Designing an antibody Fv against a bacterial transhydrogenase

The target is a bacterial NAD(P)(+) transhydrogenase (Si-specific), possibly just one domain of it. The site combines a helical face with neighbouring loops, and offers both hydrophobic and charged side chains.

Target sequence: MSYVGATEVELTKSSIPYEVGVARYRELARGQIAGDSYGMLKLLVSTEDLKLLGVHIFGTSATEMVHIGQAVMGCGGSVEYLVDAVFNYPTFSEAYKNAALDVMNKMRALNQFRR

Starting Fv: VH: QVQLVQSGAEVKKPGSSVKVSCKASGGRISTYRISWVRQAPGQGLEWMGWIFSLFDFENYAQKFQGRVIITADESSNTAYMELNSLKSEDTAVYYCAKLSYYPVPSPDSNELEAFNIWGQGTMVTVSS VL: DIVLTQTPLSLPVSLGDQASISCRSSQSLKDSYGTNQLHWYLQKPGQSPKLLIYKASNRQSGVPDRFSGSGSGTDFTLKISRVEAEDLGVYFCSQSLSYRTVTFGAGTKLELK

Modelled complex:
């Protein structure tokens, strides 16, 4: 397990509103090639400014992949960047895009409900 | 270099609708949040809403909720703002403005979170 | 919603004067990364607004260095060290902290005495 930023426990204790996006390795071509069906990437995203609050990765290459999230956070990027980004195929780094899309789908649904 | 060009001035009667266009060039409209901002004569700036067309995701200021519809057409690279049930107090210049997120962090990351490009404005006059 | 209060609303100056414009926010404008999401625009007569300062203190490309922005959290200031004729117009502060809303200050008209 590798992570950068906050944990869900920390965010909950601090009453910081967030949404979770998940990508599972079994859904990625590279995860299927590597035989890692249990690996996953989780994004914690602020529901207020769409910034990354945390990135948590289990599985193959987790310690290398977490640096992508760290770089996005260091450059002031939001989950929007990850949705529009082009990642090499097949890599585990595609997990970032899939998790970011999961966040944005949840945010869109939440936004329409709040109307 | 991105440019936003808006449709021409319109004169409308109360109770009708107006649809203003905002055509982008020098970039794809899907990579931007396109906002609509209006300014009544002699008044300040008032944000109406935005669209993020890549996600088919739009959001409206509470004041305009139910009266404004913001859309985008990627094939024509054009955003639209439609304001319904017009009143005389809707007489204003309507601007589209780009608040972009960039797909890659860059020295120009300032464009991600401020309105760095504005359309020329469209005067909409609502009178009997 | 986040309210931005600009002072003064009108600022008469002579050319060459220093000018200082305040923007106060009803809540902190620091995002999740600690970045102040406060921006300054100038609208000259008959023109669209133009971005001057983004994220409290960063000058947009092409903006003269006589413009400077400062402040953090809830209190922000735009300064013009020596006012020139091309600087006349209305200055707006704006916040983009929440992705759901954008708000503007009421504006400060910089005009000749």
């Amino acid at each position: 397990m590798s992570y950068v930023g906050a944990t869900e426990v920390e965010l909950t204790k601090s009453s910081i509103p967030y949404e979770v996006g998940v990508a599972r390795y079994r859904e990625l071509a590279r995860g299927q090639i590597a035989g890692d069906s249990y690996g996953m990437l989780k994004l914690l995203v602020s529901t207020e400014d769409l910034k990354l609050l945390g990135v948590h990765i289990f599985g193959t290459s987790a310690t290398e992949m977490v640096h992508i999230g760290q770089a996005v956070m260091g450059c002031g990027g939001s989950v929007e960047y990850l949705v529009d980004a082009v990642f090499n195929y097949p890599t585990f780094s595609e997990a970032y895009k899939n998790a970011a899309l999961d966040v944005m789908n949840k945010m869109r649904a939440l936004n329409q409900f709040r109307r | 270099q991105v440019q936003l060009v808006q449709s021409g001035a319109e004169v409308k009667k109360p109770g009708s609708s107006v649809k203003v266009s905002c055509k982008a060039s020098g970039g794809r409209i899907s990579t931007y949040r396109i906002s609509w901002v209006r300014q009544a004569p002699g008044q300040g700036l008032e944000w109406m809403g935005w669209i993020f067309s890549l996600f088919d995701f739009e959001n409206y200021a509470q004041k305009f909720q139910g009266r404004v519809i913001i859309t985008a057409d990627e094939s024509s690279n054009t955003a639209y703002m439609e304001l319904n049930s017009l009143k005389s107090e809707d007489t204003a210049v309507y601007y589209c403005a780009k608040l972009s997120y960039y797909p890659v962090p860059s020295p120009d990351s300032n464009e991600l979170e401020a309105f760095n490009i504005w359309g020329q404005g469209t005067m909409v006059t609502v009178s009997s | 919603d986040i309210v931005l209060t600009q002072t003064p609303l009108s600022l008469p100056v002579s050319l060459g004067d220093q000018a200082s414009i305040s923007c106060r926010s009803s809540q902190s404008l620091k995002d999740s990364y600690g970045t102040n999401q406060l921006h300054w625009y100038l609208q000259k007569p008959g023109q669209s607004p133009k971005l001057l300062i983004y994220k409290a203190s960063n000058r947009q490309s092409g903006v003269p260095d006589r413009f400077s922005g400062s402040g953090s959290g809830t209190d922000f200031t735009l300064k013009i060290s020596r006012v020139e004729a091309e600087d006349l117009g209305v200055y707006f502060c704006s916040q983009s902290l929440s992705y759901r809303t954008v708000t503007f200050g009421a504006g400060t008209k910089l005009e000749l005495k």

All structures and binding changes here are computational predictions, and none has been confirmed by measurement. Binder residues are marked VH or VL and numbered sequentially along each chain. Each mutant is made from the running best and compared with it.

1. Under VL Tyr33Trp, predicted affinity for the target falls steeply. This CDR-L1 tyrosine lies against target Lys51, Met73, Gly76 and Gly77, and hydrogen-bonds to the backbone of Leu52 and Gly77. Tryptophan is bulkier and lacks the hydroxyl, so it probably fits this spot poorly. The mutant yields no reliable pose to check that idea, and the starting design stays.

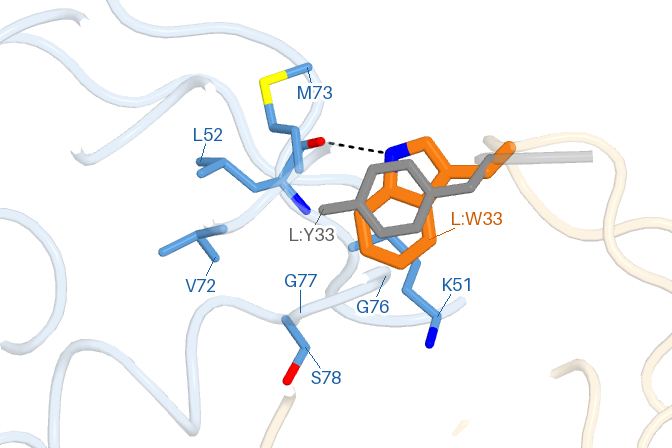
VL Tyr33Trp near target Lys51, Leu52, Met73, Gly76 and Gly77, with the old side chain gray, the new one orange and target residues blue. Only one of the repeated predictions is pictured each time, with dashes for its possible hydrogen bonds; some don't hold up in repeat predictions, and the text doesn't count them.

2. The predicted effect of VH Phe57Met + VL Leu29Val + VL Tyr99Ile is weaker binding. In CDR-H2, Phe57 covers target Met104, Met107, Arg108 and Asn111, whereas methionine only grazes that surface, and VH Phe55 loses its backbone bond to target Arg108. In CDR-L3, Ile99 keeps the backbone bond to target Glu48 and contact with Leu50, but trades Met107 for Glu48 and Asp49 packing. VL position 29 makes no lasting contact. Losing either aromatic ring could explain the decline, and the set is dropped.

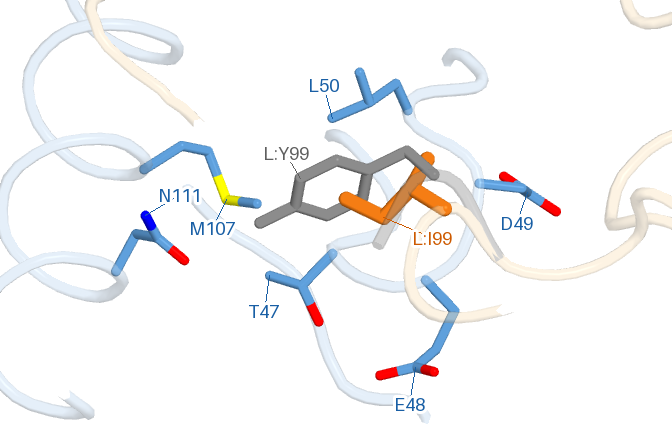
VL Tyr99Ile beside target Glu48, Asp49, Leu50 and Met107.

3. In the model, VH Asn59Glu makes the binder far less sticky toward the target. The CDR-H2 asparagine only brushes target Asn111, and the mutant has no dependable pose. A new negative charge beside VH Glu58 may be unwelcome, but the contacts do not explain so large a loss. Asn59 stays.

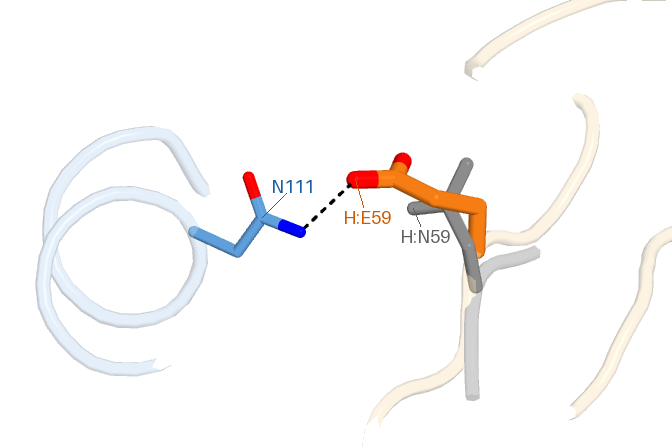
VH Asn59Glu near target Asn111.

4. Binding after VH Glu111Ser is predicted to improve. Neither residue makes a stable target contact from this CDR-H3 position, so no new bond accounts for the gain. Removing a negative charge may ease repulsion from the site's acidic residues or alter the loop's preferred shape. This mutant becomes the running best.

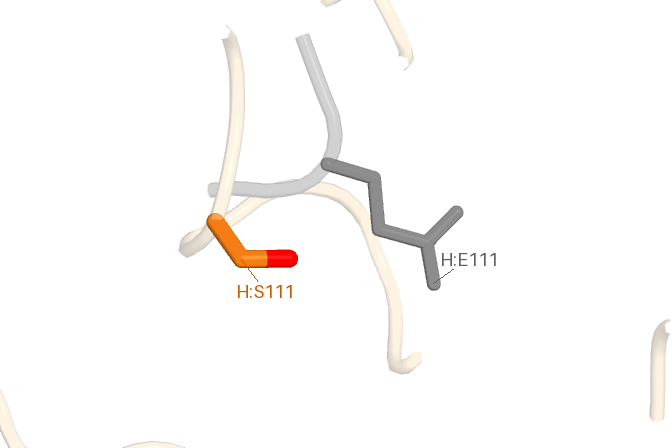
VH Glu111Ser, with no target residue close enough to draw.

5. With VL Gln37Met in place, the binder is expected to bind about the same. Both side chains barely reach target Lys51 from CDR-L1, so exchanging a polar amide for a hydrophobic thioether seems to matter little. The running best is unchanged.

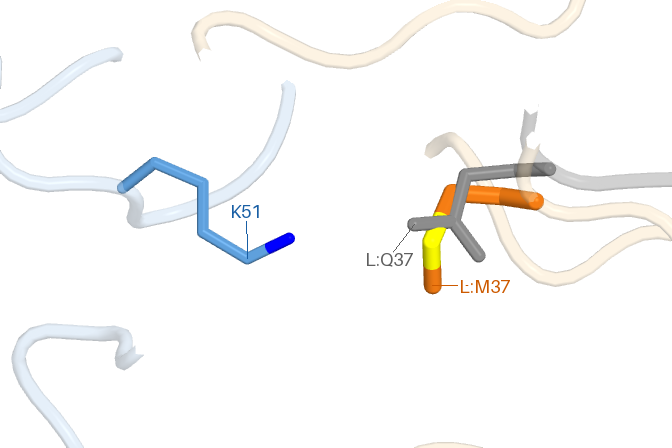
VL Gln37Met near target Lys51.

6. Under VH Leu99Lys, predicted affinity goes up. This CDR-H3 position has no persistent target contact before or after, but the interface shifts. VH Thr31 gains a hydrogen bond to target Asp84, and VH Phe52 moves from target Glu80 to Val83, a better partner for a hydrophobic ring. VH Glu58 loses its backbone bond to target Asn111, and VL Tyr99 leaves target Met107. The benefit is presumably indirect, through loop shape or overall charge, and Lys99 is carried forward.

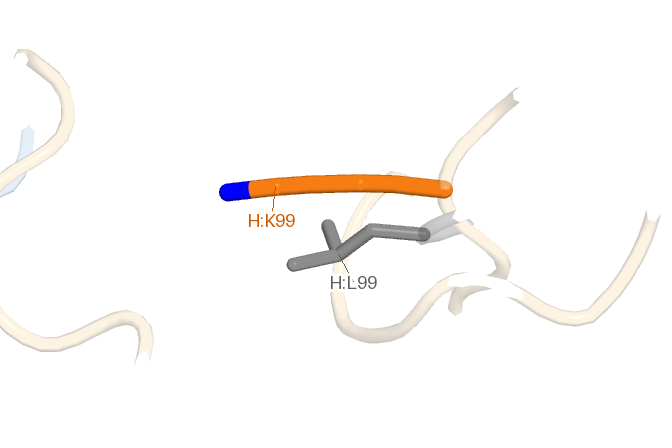
VH Leu99Lys, with no target residue near enough to show.

7. The expected effect of VH Thr31Glu + VH Phe57Ile + VL Leu97Trp is much weaker binding. In CDR-H1, Glu31 gives up the hydrogen bond to target Asp84 and puts like charges near each other. Ile57 retains only target Arg108 from the patch that phenylalanine covered. Trp97 in CDR-L3 now presses on target Glu48, while VL Arg100 loses its salt bridge to that residue and its bond to the target Thr47 backbone. Any of the three could be costly, and none is kept.

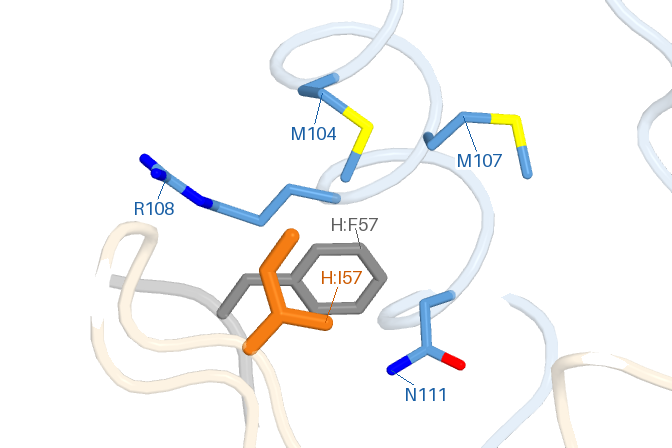
VH Phe57Ile beside target Met104, Met107, Arg108 and Asn111.

8. In the model, VH Glu58Asp + VL Gln60Phe + VL Leu97Val leaves the binder about as sticky as before. Glu58 only skims target Asn111 here, whereas Asp58 forms a salt bridge and backbone bond with target Arg115. VL position 60, in CDR-L2, stays out of contact, and position 97 stays marginal. VL Ser32 gains a bond to target Ser46, but VL Lys55 approaches the like-charged target Lys51. Gains and costs may cancel, and the set is not adopted.

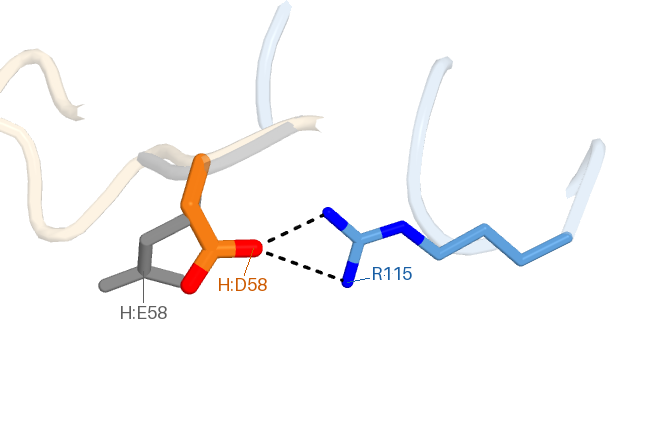
VH Glu58Asp near target Arg115.

9. Binding after VH Phe57Met + VH Tyr102Phe + VH Asn110Gly is predicted to decline. This time Met57 reaches the same target residues as phenylalanine, although VH Phe52 loses target Val83. In CDR-H3, Phe102 just brushes target Tyr81, and position 110 stays out of contact. A flexible methionine may pack less well than a flat ring, or glycine may loosen the loop, but their effects cannot be separated. The running best stands.

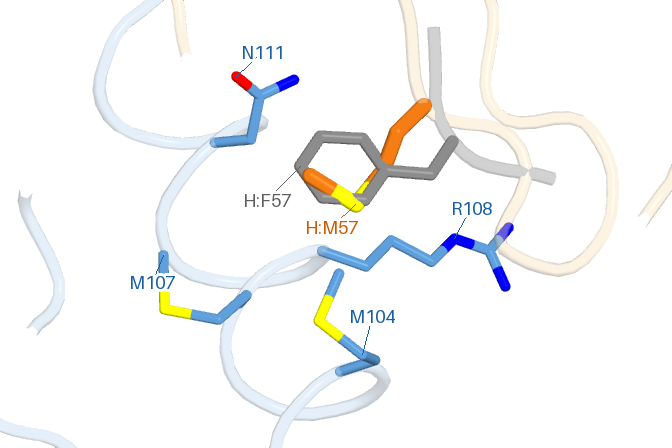
VH Phe57Met beside target Met104, Met107, Arg108 and Asn111.

10. With VH Tyr32Phe in place, the binder is expected to bind much as before. Either ring sits in CDR-H1 at the margin of target Asp84, so the hydroxyl appears to contribute little. Tyr32 is retained.

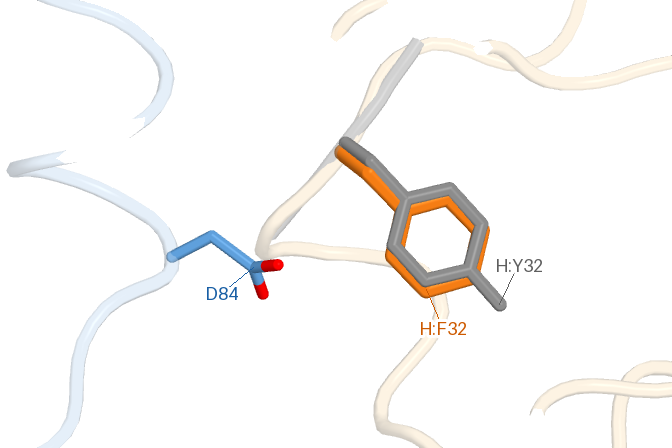
VH Tyr32Phe near target Asp84.

11. Under VL Asp31Tyr, predicted affinity drops sharply. The CDR-L1 aspartate forms a salt bridge with target Lys51, which tyrosine exchanges for packing against target Asp49. Next door, VL Ser32 loses its hydrogen bonds to target Asp49 and its contact with Lys51, and VL Lys55 comes near that lysine. A small acid seems to support this whole polar network in a way the large neutral ring cannot. Asp31 stays.

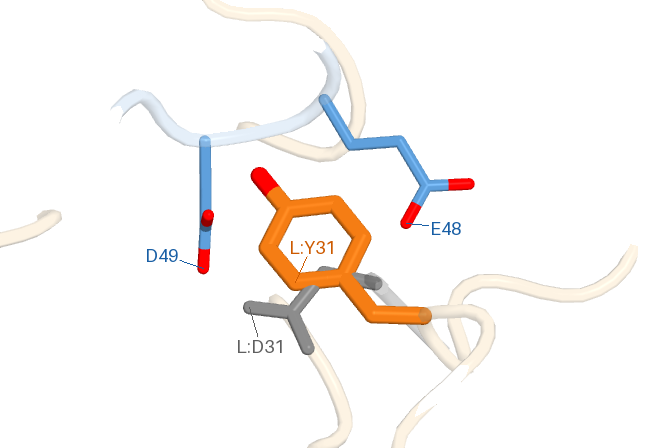
VL Asp31Tyr near target Glu48 and Asp49, with the old binder laid onto the new pose.

12. The predicted effect of VL Gln37Met + VL Ser96Asn + VL Leu97Val is stronger binding. Positions 37 and 97 remain at the fringe of the site, and position 96 in CDR-L3 makes no stable target contact. The new bonds appear on the other chain, between VH Ser111 and the backbone of target Cys75 and Gly76. Met37 was neutral alone and Val97 belonged to a neutral set, but Asn96 is never tested alone, so credit goes to the combination. All three join the running best.

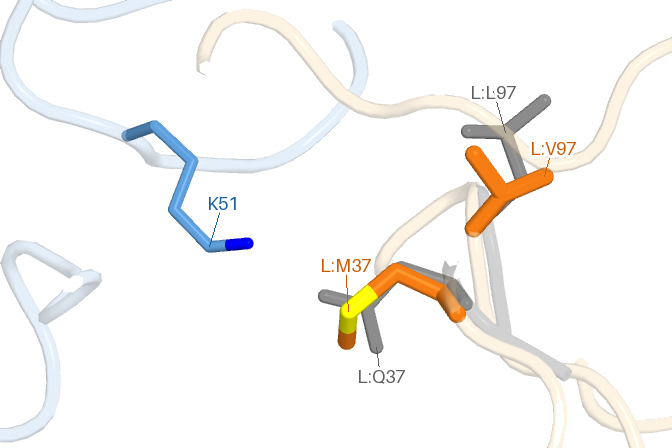
VL Leu97Val and VL Gln37Met, with target Lys51.

13. In the model, VH Ser111Thr makes the binder neither more nor less sticky. Threonine preserves the bonds to the backbone of target Cys75 and Gly76, and adds packing against Cys75 and Gly77. There seems to be room for its methyl group but little reward, so serine stays.

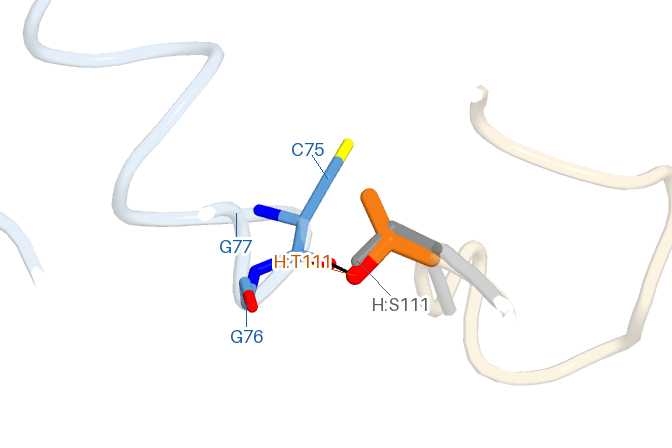
VH Ser111Thr beside target Cys75, Gly76 and Gly77.

14. Binding after VL Tyr99Thr is predicted to fall greatly. Threonine keeps the backbone bond to target Glu48 and contact with Leu50, and also touches Asp49. However, VL Arg100 loses its bond to the target Thr47 backbone, and VH Ser111 loses one to target Cys75. The large ring may fill space and steady CDR-L3, which would also fit the decline of the Ile99-containing mutant. Tyr99 is retained.

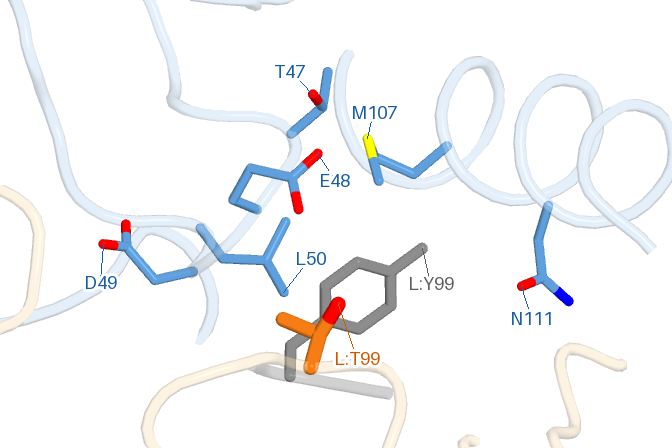
VL Tyr99Thr beside target Thr47, Glu48, Asp49 and Leu50.

15. With VH Ser111Asn in place, the binder is expected to bind about equally well. Asparagine loses the bonds to target Cys75 and Gly76 and makes no lasting contact, so those bonds appear dispensable. Since serine, threonine and asparagine perform alike, the earlier gain may have come from removing glutamate. The running best is unchanged.

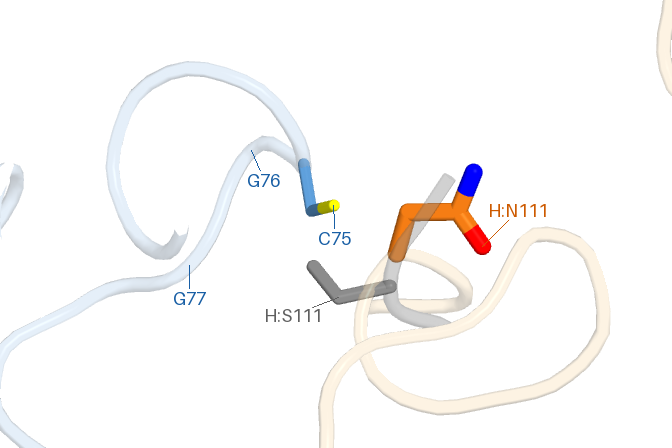
VH Ser111Asn near target Cys75, Gly76 and Gly77.

The best design overall is mutant 12, which carries VH Leu99Lys + VH Glu111Ser + VL Gln37Met + VL Ser96Asn + VL Leu97Val. It has a confidently modelled interface and is predicted to bind far better than the starting Fv.

Final Fv: VH: QVQLVQSGAEVKKPGSSVKVSCKASGGRISTYRISWVRQAPGQGLEWMGWIFSLFDFENYAQKFQGRVIITADESSNTAYMELNSLKSEDTAVYYCAKKSYYPVPSPDSNSLEAFNIWGQGTMVTVSS VL: DIVLTQTPLSLPVSLGDQASISCRSSQSLKDSYGTNMLHWYLQKPGQSPKLLIYKASNRQSGVPDRFSGSGSGTDFTLKISRVEAEDLGVYFCSQNVSYRTVTFGAGTKLELK

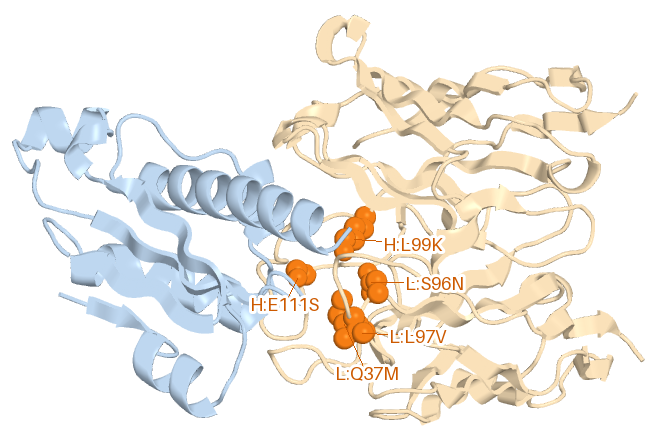
The final complex, with the target pale blue, the binder pale orange and side chains that differ from the start as orange spheres.

What does this target want? Along its loops, the predictions favor a small acid at VL 31 facing target Lys51, tyrosine at VL 33 against the target Gly76 and Gly77 region, and tyrosine at VL 99 beside target Leu50. On its helices, they favor phenylalanine at VH 57 over target Met104 and Met107, although every replacement there came with other mutations. VH Phe52 and Phe55 extend that hydrophobic contact, and VH Arg33, VH Glu113 and VL Arg100 pair with target Glu80, Lys51 and Glu48, respectively, but these residues were never varied.

The predicted gains come from positions with little or no direct contact when mutated: lysine at VH 99, a neutral polar residue at VH 111, and the VL Met37, Asn96 and Val97 combination. The predictions argue against larger side chains at VL 31 or 33, a small one at VL 99, and glutamate at VH 59 or 111. They favor preserving the aromatic and charged core while tuning the residues around it.